The target is a pyrimidine/purine nucleoside phosphorylase from Pseudacidovorax. The site consists of several β-strands and an adjoining loop, and the binder is a 116-residue nanobody (VHH).

Target sequence: MSIQKTLDGVSVATSANVYFDGKCVSHGVTLADGRKCTVGVILPASLTFNTGAPEIMEGTAGSCEYRLDGESEWKRSAAGEKFNIPGNSKFEIRVSGEPYSYICHFG

Starting nanobody: EVQLVESGGGLVQPGRSLTLSCAASGFTFSSYNMGWYRQAPGKQRELVAAIHKNIILYADSVKGRFTISRDNAKNSIYLQMNSLRPEDTALYYCAAQAQGSTKYYWGQGTQVTVSS

This is the structural model for those sequences.
């Protein structure tokens, strides 16, 4: 597995998305080919994400546990790993210890 | 003029359920962070559940029992409260915050009392 260290040639929205007093922070990013993503971090917390469009979470540092809607078991995802979330759904994510850094891809 | 109007509070027995509603007006609803807070007598106001864009946070004491939801078409948020306990007795407030702002707007609150 390889870890994405940099995104080159991108536009970054400089106004941060700050959630829950900083437990999750992200910036919108437009890639060189025009596709959109967010780059962010989740500090130790348990959060539920509602999805509109399908998403792919790609870890870049640390690790998390996640559970998709309708599933009973928690799965682990670490830096260099990806997981898919269906659109119009939800998933739980929990981070303990070290922060989890990620790129979230849409569509 | 931001307005938040809570409803759905009442007296219920332990183990029962209630649904709280908050109707909002006076702002672009979809661009605000929304949440439910509660305050019991002699205690500080505490977060129960918040929904910021597509992300939800629950207080540990209510996780698994309470569900927050948001209906942008009705400019409303809801709190489904299941398996209610006497410790959930409090005045429940709807709160709204523009993204990136430190200012909160509050409703008048709706009383929830859980006792036998």
């Amino acid at each position: 597995m390889s870890i994405q260290k940099t995104l080159d040639g991108v536009s970054v929205a400089t106004s941060a998305n700050v959630y829950f007093d900083g437990k999750c922070v992200s910036h919108g990013v437009t890639l060189a080919d025009g596709r959109k993503c967010t780059v962010g971090v989740i500090l130790p917390a348990s959060l539920t994400f509602n999805t509109g469009a399908p998403e792919i979470m790609e870890g870049t540092a640390g690790s998390c546990e996640y559970r998709l809607d309708g599933e009973s078991e928690w799965k682990r995802s670490a830096a260099g790993e990806k997981f898919n979330i269906p659109g119009n759904s939800k998933f739980e994510i929990r981070v303990s210890g070290e922060p989890y850094s990620y790129i979230c891809h849409f569509g | 003029e931001v307005q938040l109007v809570e409803s759905g509070g009442g007296l219920v027995q332990p183990g029962r359920s209630l649904t709280l509603s908050c109707a909002a007006s006076g702002f672009t609803f979809s661009s605000y962070n929304m949440g439910w807070y509660r305050q019991a007598p002699g205690k500080q106001r505490e977060l129960v559940a918040a929904i910021h864009k597509n992300i939800i946070l629950y207080a540990d004491s209510v996780k698994g029992r309470f569900t927050i939801s948001r209906d942008n078409a009705k400019n409303s948020i809801y709190l489904q409260m299941n398996s209610l306990r006497p410790e959930d007795t409090a005045l429940y407030y709807c709160a709204a915050q523009a993204q990136g702002s430190t200012k909160y707007y509050w409703g008048q609150g709706t009383q929830v009392t859980v006792s036998s």

Numbering is sequential along each chain and follows no antibody scheme. Initially, the nanobody's CDR2 lies against target Y19, F20 and K23 and runs alongside the target strand from L47 to N50. All structures and binding effects here are computed, with none measured. Each design is built on and compared with the best one so far, called the reference. All mutations are in the binder.

## Design 1: N54L

Binder N54 rests against target N50 and makes two hydrogen bonds to its backbone, one of them between main chains. With N54L, the design comes out far behind in the prediction and has no reliable binding pose. A branched, nonpolar side chain may be a poor match for this polar strand contact.

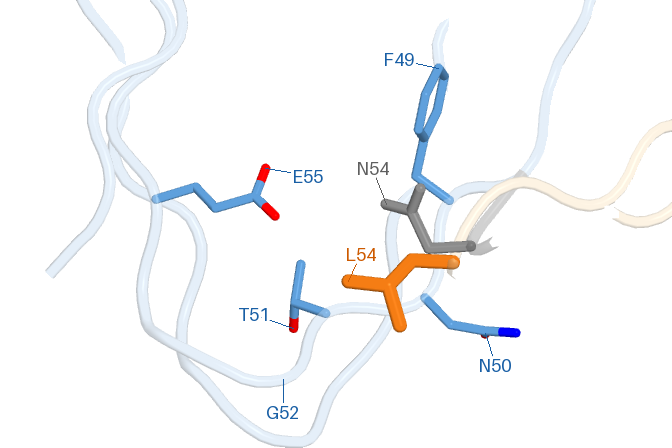
N54L near target F49, N50 and E55, with the old side chain in gray, the new one in orange and target residues in blue. Throughout, dashed lines are the polar contacts of just the one model drawn; a bond that most other predictions lack is treated as absent in the text.

## Design 2: H52F

H52F replaces a histidine that contacts target Y19 and F20 and hydrogen-bonds to the F20 backbone. The prediction puts this design far behind, without a dependable placement. Phenylalanine is larger and lacks the ring nitrogens, so the position may need histidine's particular size or polarity.

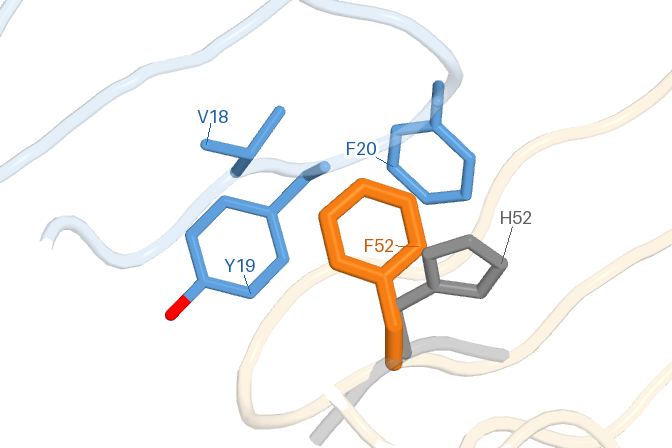
H52F laid onto the reference pose, with target V18, Y19 and F20.

## Design 3: Y58I

Y58I alters a residue that only grazes target T48. The design falls far behind in the prediction, and its pose is uncertain. So slight a contact does not explain the loss.

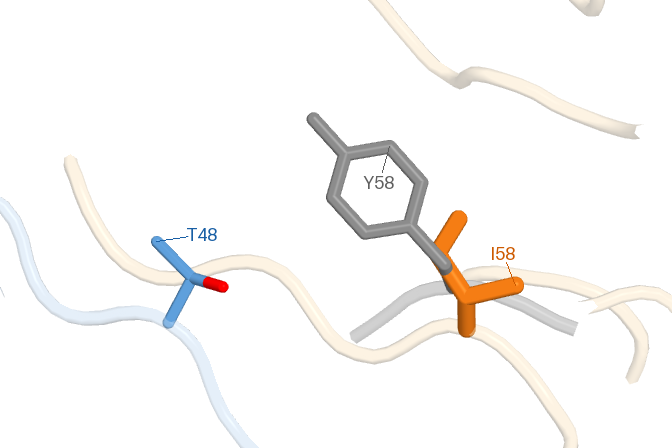
Y58I beside target T48.

## Design 4: K53D and L57I

K53D reverses the charge of a residue lying on target Y19, while L57I reshapes one that touches target F20, K23 and L47. Together they come out far behind in the prediction, with no settled pose. Either the loss of lysine's long chain against the ring or isoleucine's different branching could be responsible.

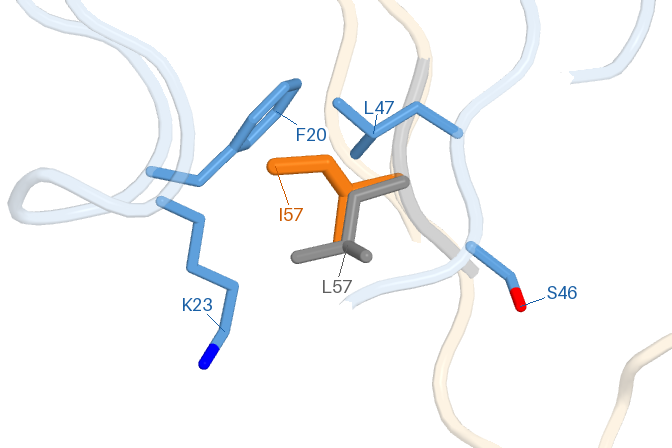
L57I laid onto the reference pose, with target F20, K23 and L47.

## Design 5: I51P and N54D

I51P changes a residue with no consistent target contact, and N54D puts a negative charge opposite target N50. The predicted result is far behind the reference, and no trustworthy complex emerges. Proline may distort the strand leading into CDR2, although its effect cannot be separated from that of the aspartate.

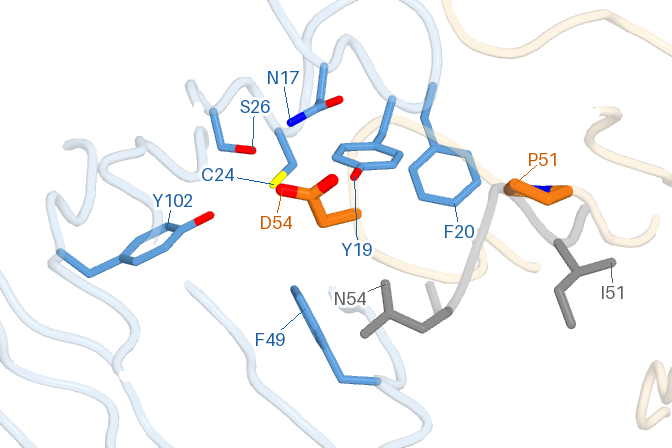
I51P and N54D laid onto the reference pose, with target residues including Y19, F20 and F49.

## Design 6: N54S and I56V

N54S and I56V shorten the two residues whose backbones pair with target N50 and T48, respectively. This design also ends far behind in the prediction and cannot be placed with confidence. Both new residues can in principle form the same main-chain bonds, so one or both original side chains may help hold CDR2 in shape.

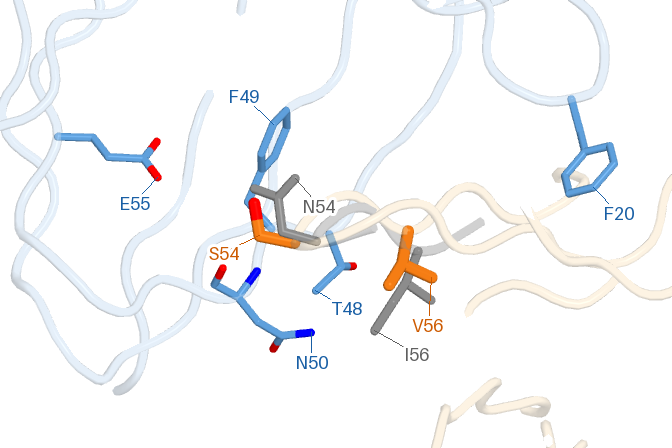
N54S and I56V with target T48, F49 and N50.

## Design 7: H52D and N54S

H52D removes the ring that meets target Y19 and F20, and N54S trims the side chain next to target N50. In the prediction the pair lands far behind, leaving the pose unresolved. Aspartate would plausibly cover the aromatic residues poorly, but the serine may contribute too.

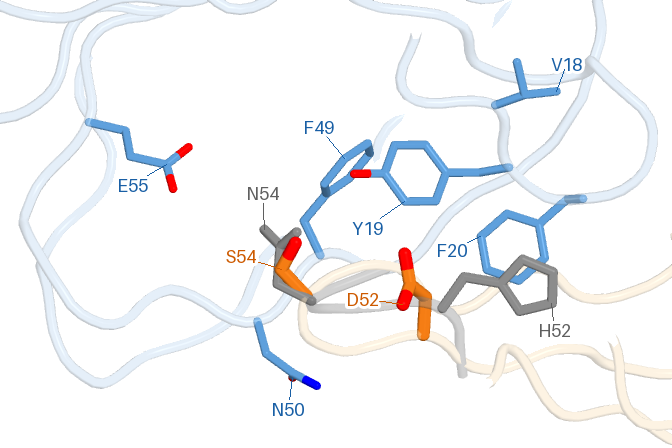
H52D and N54S with target Y19, F20 and N50.

## Design 8: Q97R

Q97R places a positive charge in CDR3, where the glutamine has no persistent contact with the target. The design comes out ahead in the prediction and becomes the reference.

Binder R97 forms a salt bridge with target D21. Elsewhere, binder K53 gains a hydrogen bond to target N17 and binder Q99 bonds to the backbone of target A16 and V18, while binder H52 loses its bond to the target F20 backbone. Arginine's reach and charge probably anchor CDR3, giving the nanobody a second attachment beside CDR2.

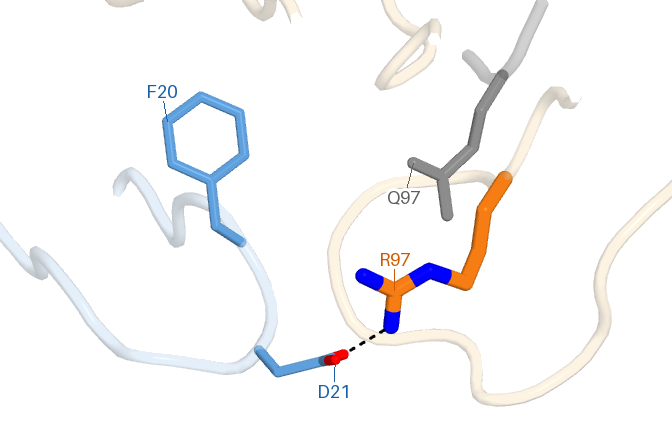
Q97R with target F20 and D21.

## Design 9: H52K

In the new reference, binder H52 still sits against target Y19 and F20. H52K leaves the design far behind in the prediction, with no credible pose. Taken with the phenylalanine result, this suggests that neither a flexible cation nor a nonpolar ring reproduces the fit of the compact, polar histidine.

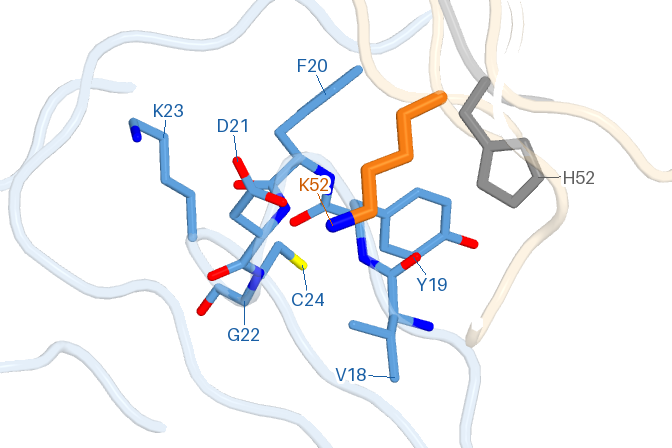
H52K laid onto the reference pose, with target V18 through C24.

## Design 10: N33E

N33E lengthens and charges a CDR1 residue that lightly brushes target V18, Y19 and F20. The prediction places it ahead, and it is carried forward with Q97R. Binder E33 now packs against target F20. The extra methylene probably supplies the reach, while any role for the charge is unclear.

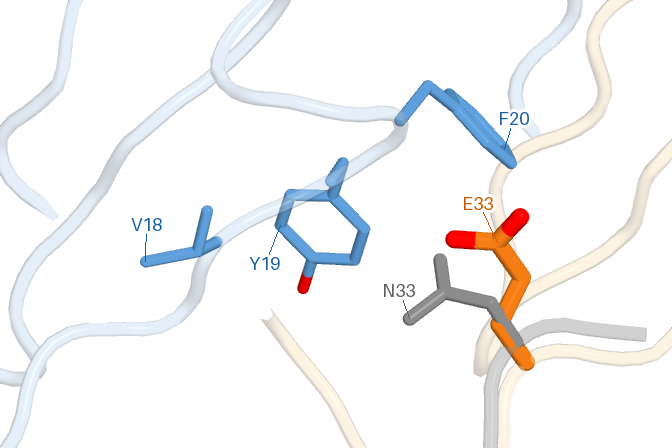
N33E with target V18, Y19 and F20.

## Design 11: L57V and Y58G

L57V shortens the side chain touching target F20, K23 and L47, and Y58G removes the ring at the margin of target T48. This combination comes out behind in the prediction.

Binder V57 keeps target F20 and L47 but no longer reaches K23, and binder G58 makes no lasting contact. The bond from binder Q99 to the target V18 backbone also disappears. The lost contacts or the flexibility of glycine could account for the decline.

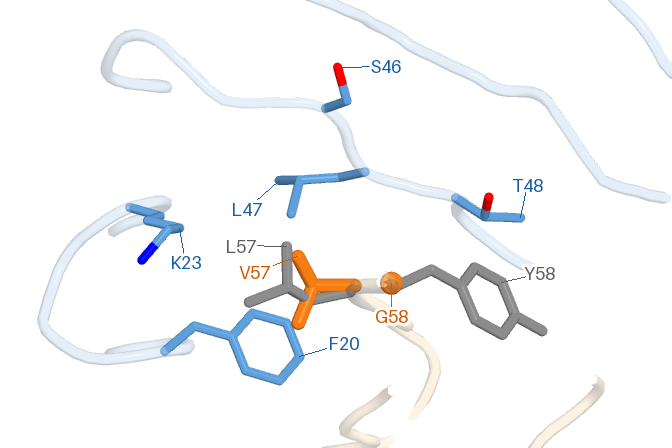
L57V and Y58G with target F20, K23, L47 and T48.

## Design 12: L57D and Q99N

L57D puts an acid in place of the leucine against target F20, K23 and L47. Q99N shortens a residue that rests on target V18 and bonds to the backbone of A16 and V18. The design moves ahead in the prediction, and both mutations join the reference.

Binder D57 retains the contacts with target F20 and L47 and adds a salt bridge to K23. Binder N99 keeps both hydrogen bonds but gives up the packing against target V18. The new charge pair is the likelier source of the gain, although neither mutation is tested alone.

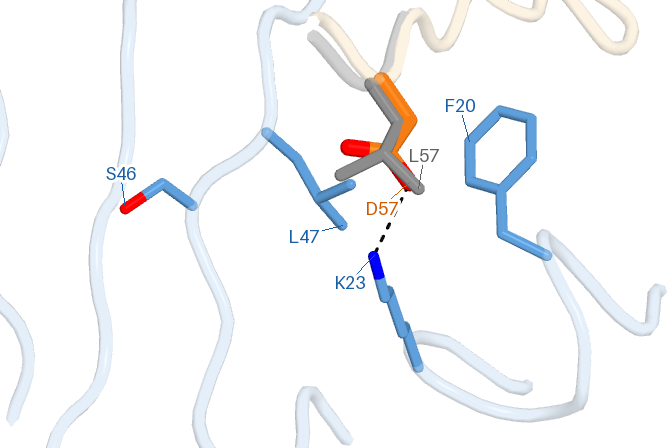
L57D with target F20, K23 and L47.

## Design 13: I56L

I56L changes the branching of a residue whose backbone bonds to that of target T48. The design is about level in the prediction, so the reference keeps isoleucine. Binder L56 preserves the bond and adds packing against target T48, and binder D57 gains packing against target K23. The main-chain pairing, which both isomers provide, seems to matter more than these additions.

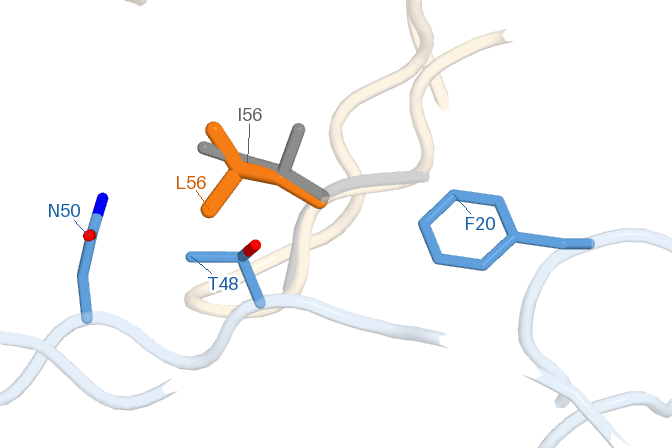
I56L with target F20, T48 and N50.

## Design 14: A50I

A50I enlarges a small residue in direct contact with target F20. It drops the design far behind in the prediction, and the complex is no longer well defined. The F20 ring is already surrounded by binder E33, H52, I55 and D57, so there is probably little room for more than alanine's methyl group.

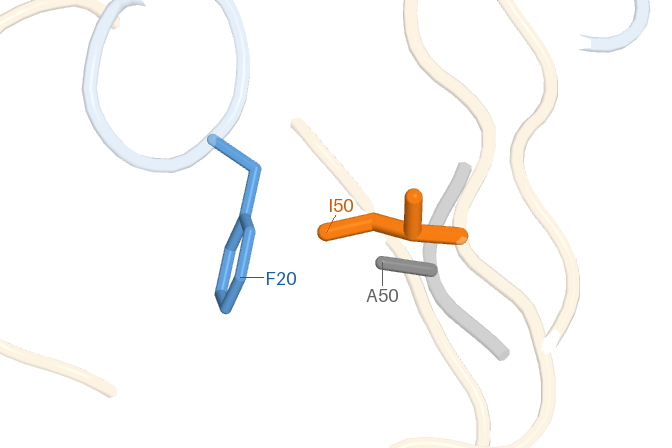
A50I beside target F20.

## Design 15: G100L

G100L adds a side chain where CDR3 only skims target V18. The prediction has this design behind the reference. Binder L100 packs against target V18, but binder N99 loses its bonds to the backbone of both A16 and V18. Leucine may shift the loop, trading well-aligned hydrogen bonds for a less useful nonpolar contact.

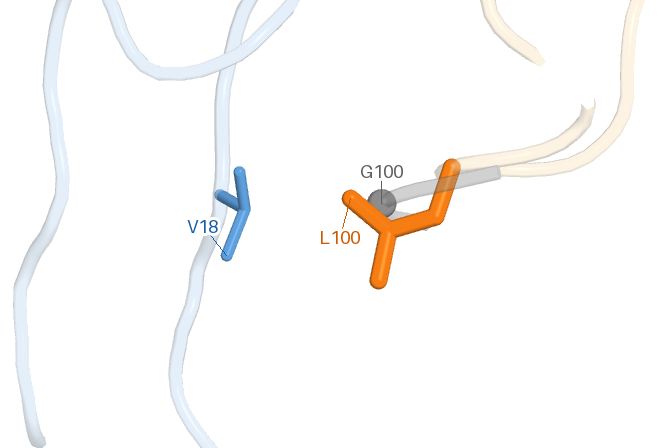
G100L beside target V18.

## Design 16: N54E and G100N

N54E replaces the asparagine bonded to target N50, and G100N replaces the glycine at the edge of target V18. The two together finish behind in the prediction.

Binder E54 keeps the main-chain bond with target N50 but loses the other hydrogen bond and the packing, while binder N100 settles against target V18. The cost could come from placing an acid near target E55 or from giving up glycine's conformational freedom.

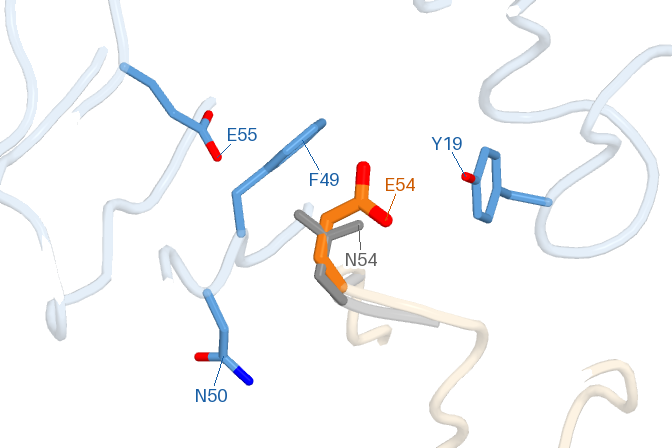
N54E with target Y19, F49, N50 and E55.

## Design 17: K53W and G100L

K53W replaces the lysine that bonds to target N17 and lies on Y19, and G100L again adds bulk near target V18. The design comes out far behind in the prediction and lacks a reliable pose. Because G100L alone costs less, tryptophan probably adds to the damage, perhaps by crowding Y19 or forfeiting the bond to N17.

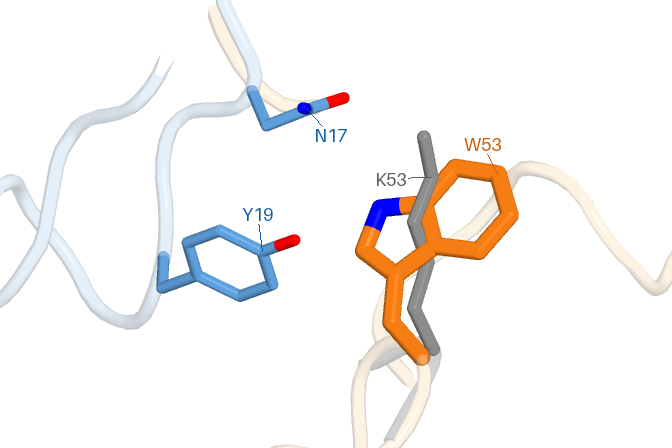
K53W laid onto the reference pose, with target N17 and Y19.

## Design 18: N54H

N54H substitutes a polar ring for the amide that touches and hydrogen-bonds to target N50. The prediction is roughly even with the reference, which stays unchanged. Binder H54 retains only the main-chain bond, so asparagine's additional contacts appear dispensable in this background. Both residues are polar, largely uncharged and tolerated in tight turns, which may be what the position needs.

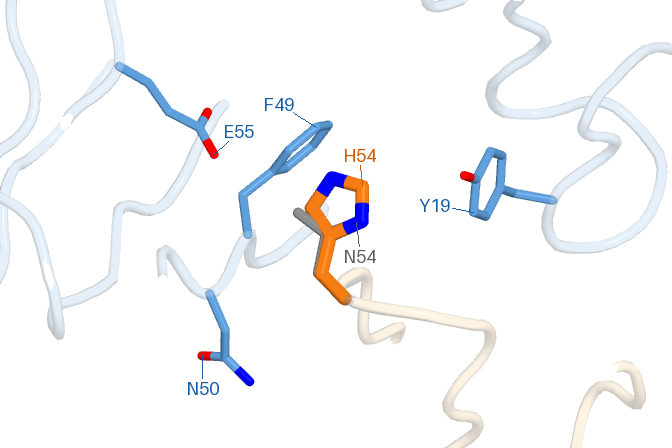
N54H with target Y19, F49, N50 and E55.

## Final design and target preferences

The best overall is design 12, which carries N33E, L57D, Q97R and Q99N. It comes out far ahead of the starting nanobody in the prediction, and its interface is modelled with confidence.

Final sequence: EVQLVESGGGLVQPGRSLTLSCAASGFTFSSYEMGWYRQAPGKQRELVAAIHKNIIDYADSVKGRFTISRDNAKNSIYLQMNSLRPEDTALYYCAARANGSTKYYWGQGTQVTVSS

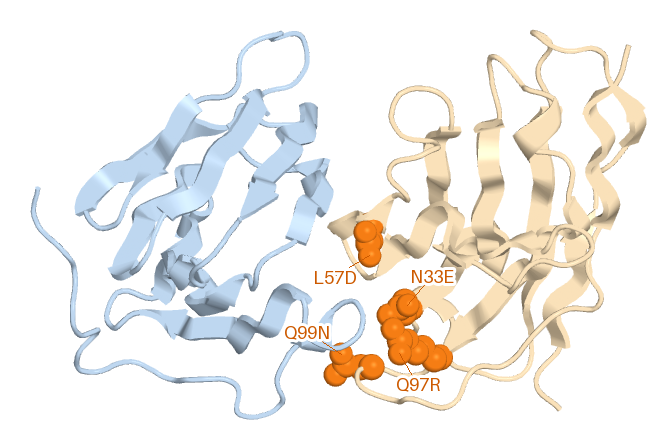
The final complex, with the target in pale blue, the binder in pale orange and the side chains changed by N33E, L57D, Q97R and Q99N as orange spheres.

The predictions favor a close fit around target Y19 and F20. On the binder, this means a small A50, the compact polar ring of H52, and a hydrophobic I55 that also reaches target L47 and F49, although position 55 is never varied. The long binder K53 lies on target Y19 and bonds to N17. Binder E33 packs against target F20 and, in the final model, also bonds to its backbone. Binder positions 54 and 56 pair through their main chains with target N50 and T48, accepting asparagine or histidine at the first and isoleucine or leucine at the second.

Around this core, the predictions favor complementary charges and polar contacts. Binder R97 opposite target D21 has the most direct support. Binder D57 opposite target K23 and the N99 amide facing the backbone of target A16 and V18 are supported as a pair.

The predictions disfavor bulk at binder position 50, the tested replacements of H52, leucine at 54 or 100, and isoleucine at 58. Replacing K53 and placing proline at 51 also look unfavorable, though only in combined mutations. Added nonpolar contact does not by itself improve predicted binding, and is best avoided where it displaces hydrogen bonds to the target backbone.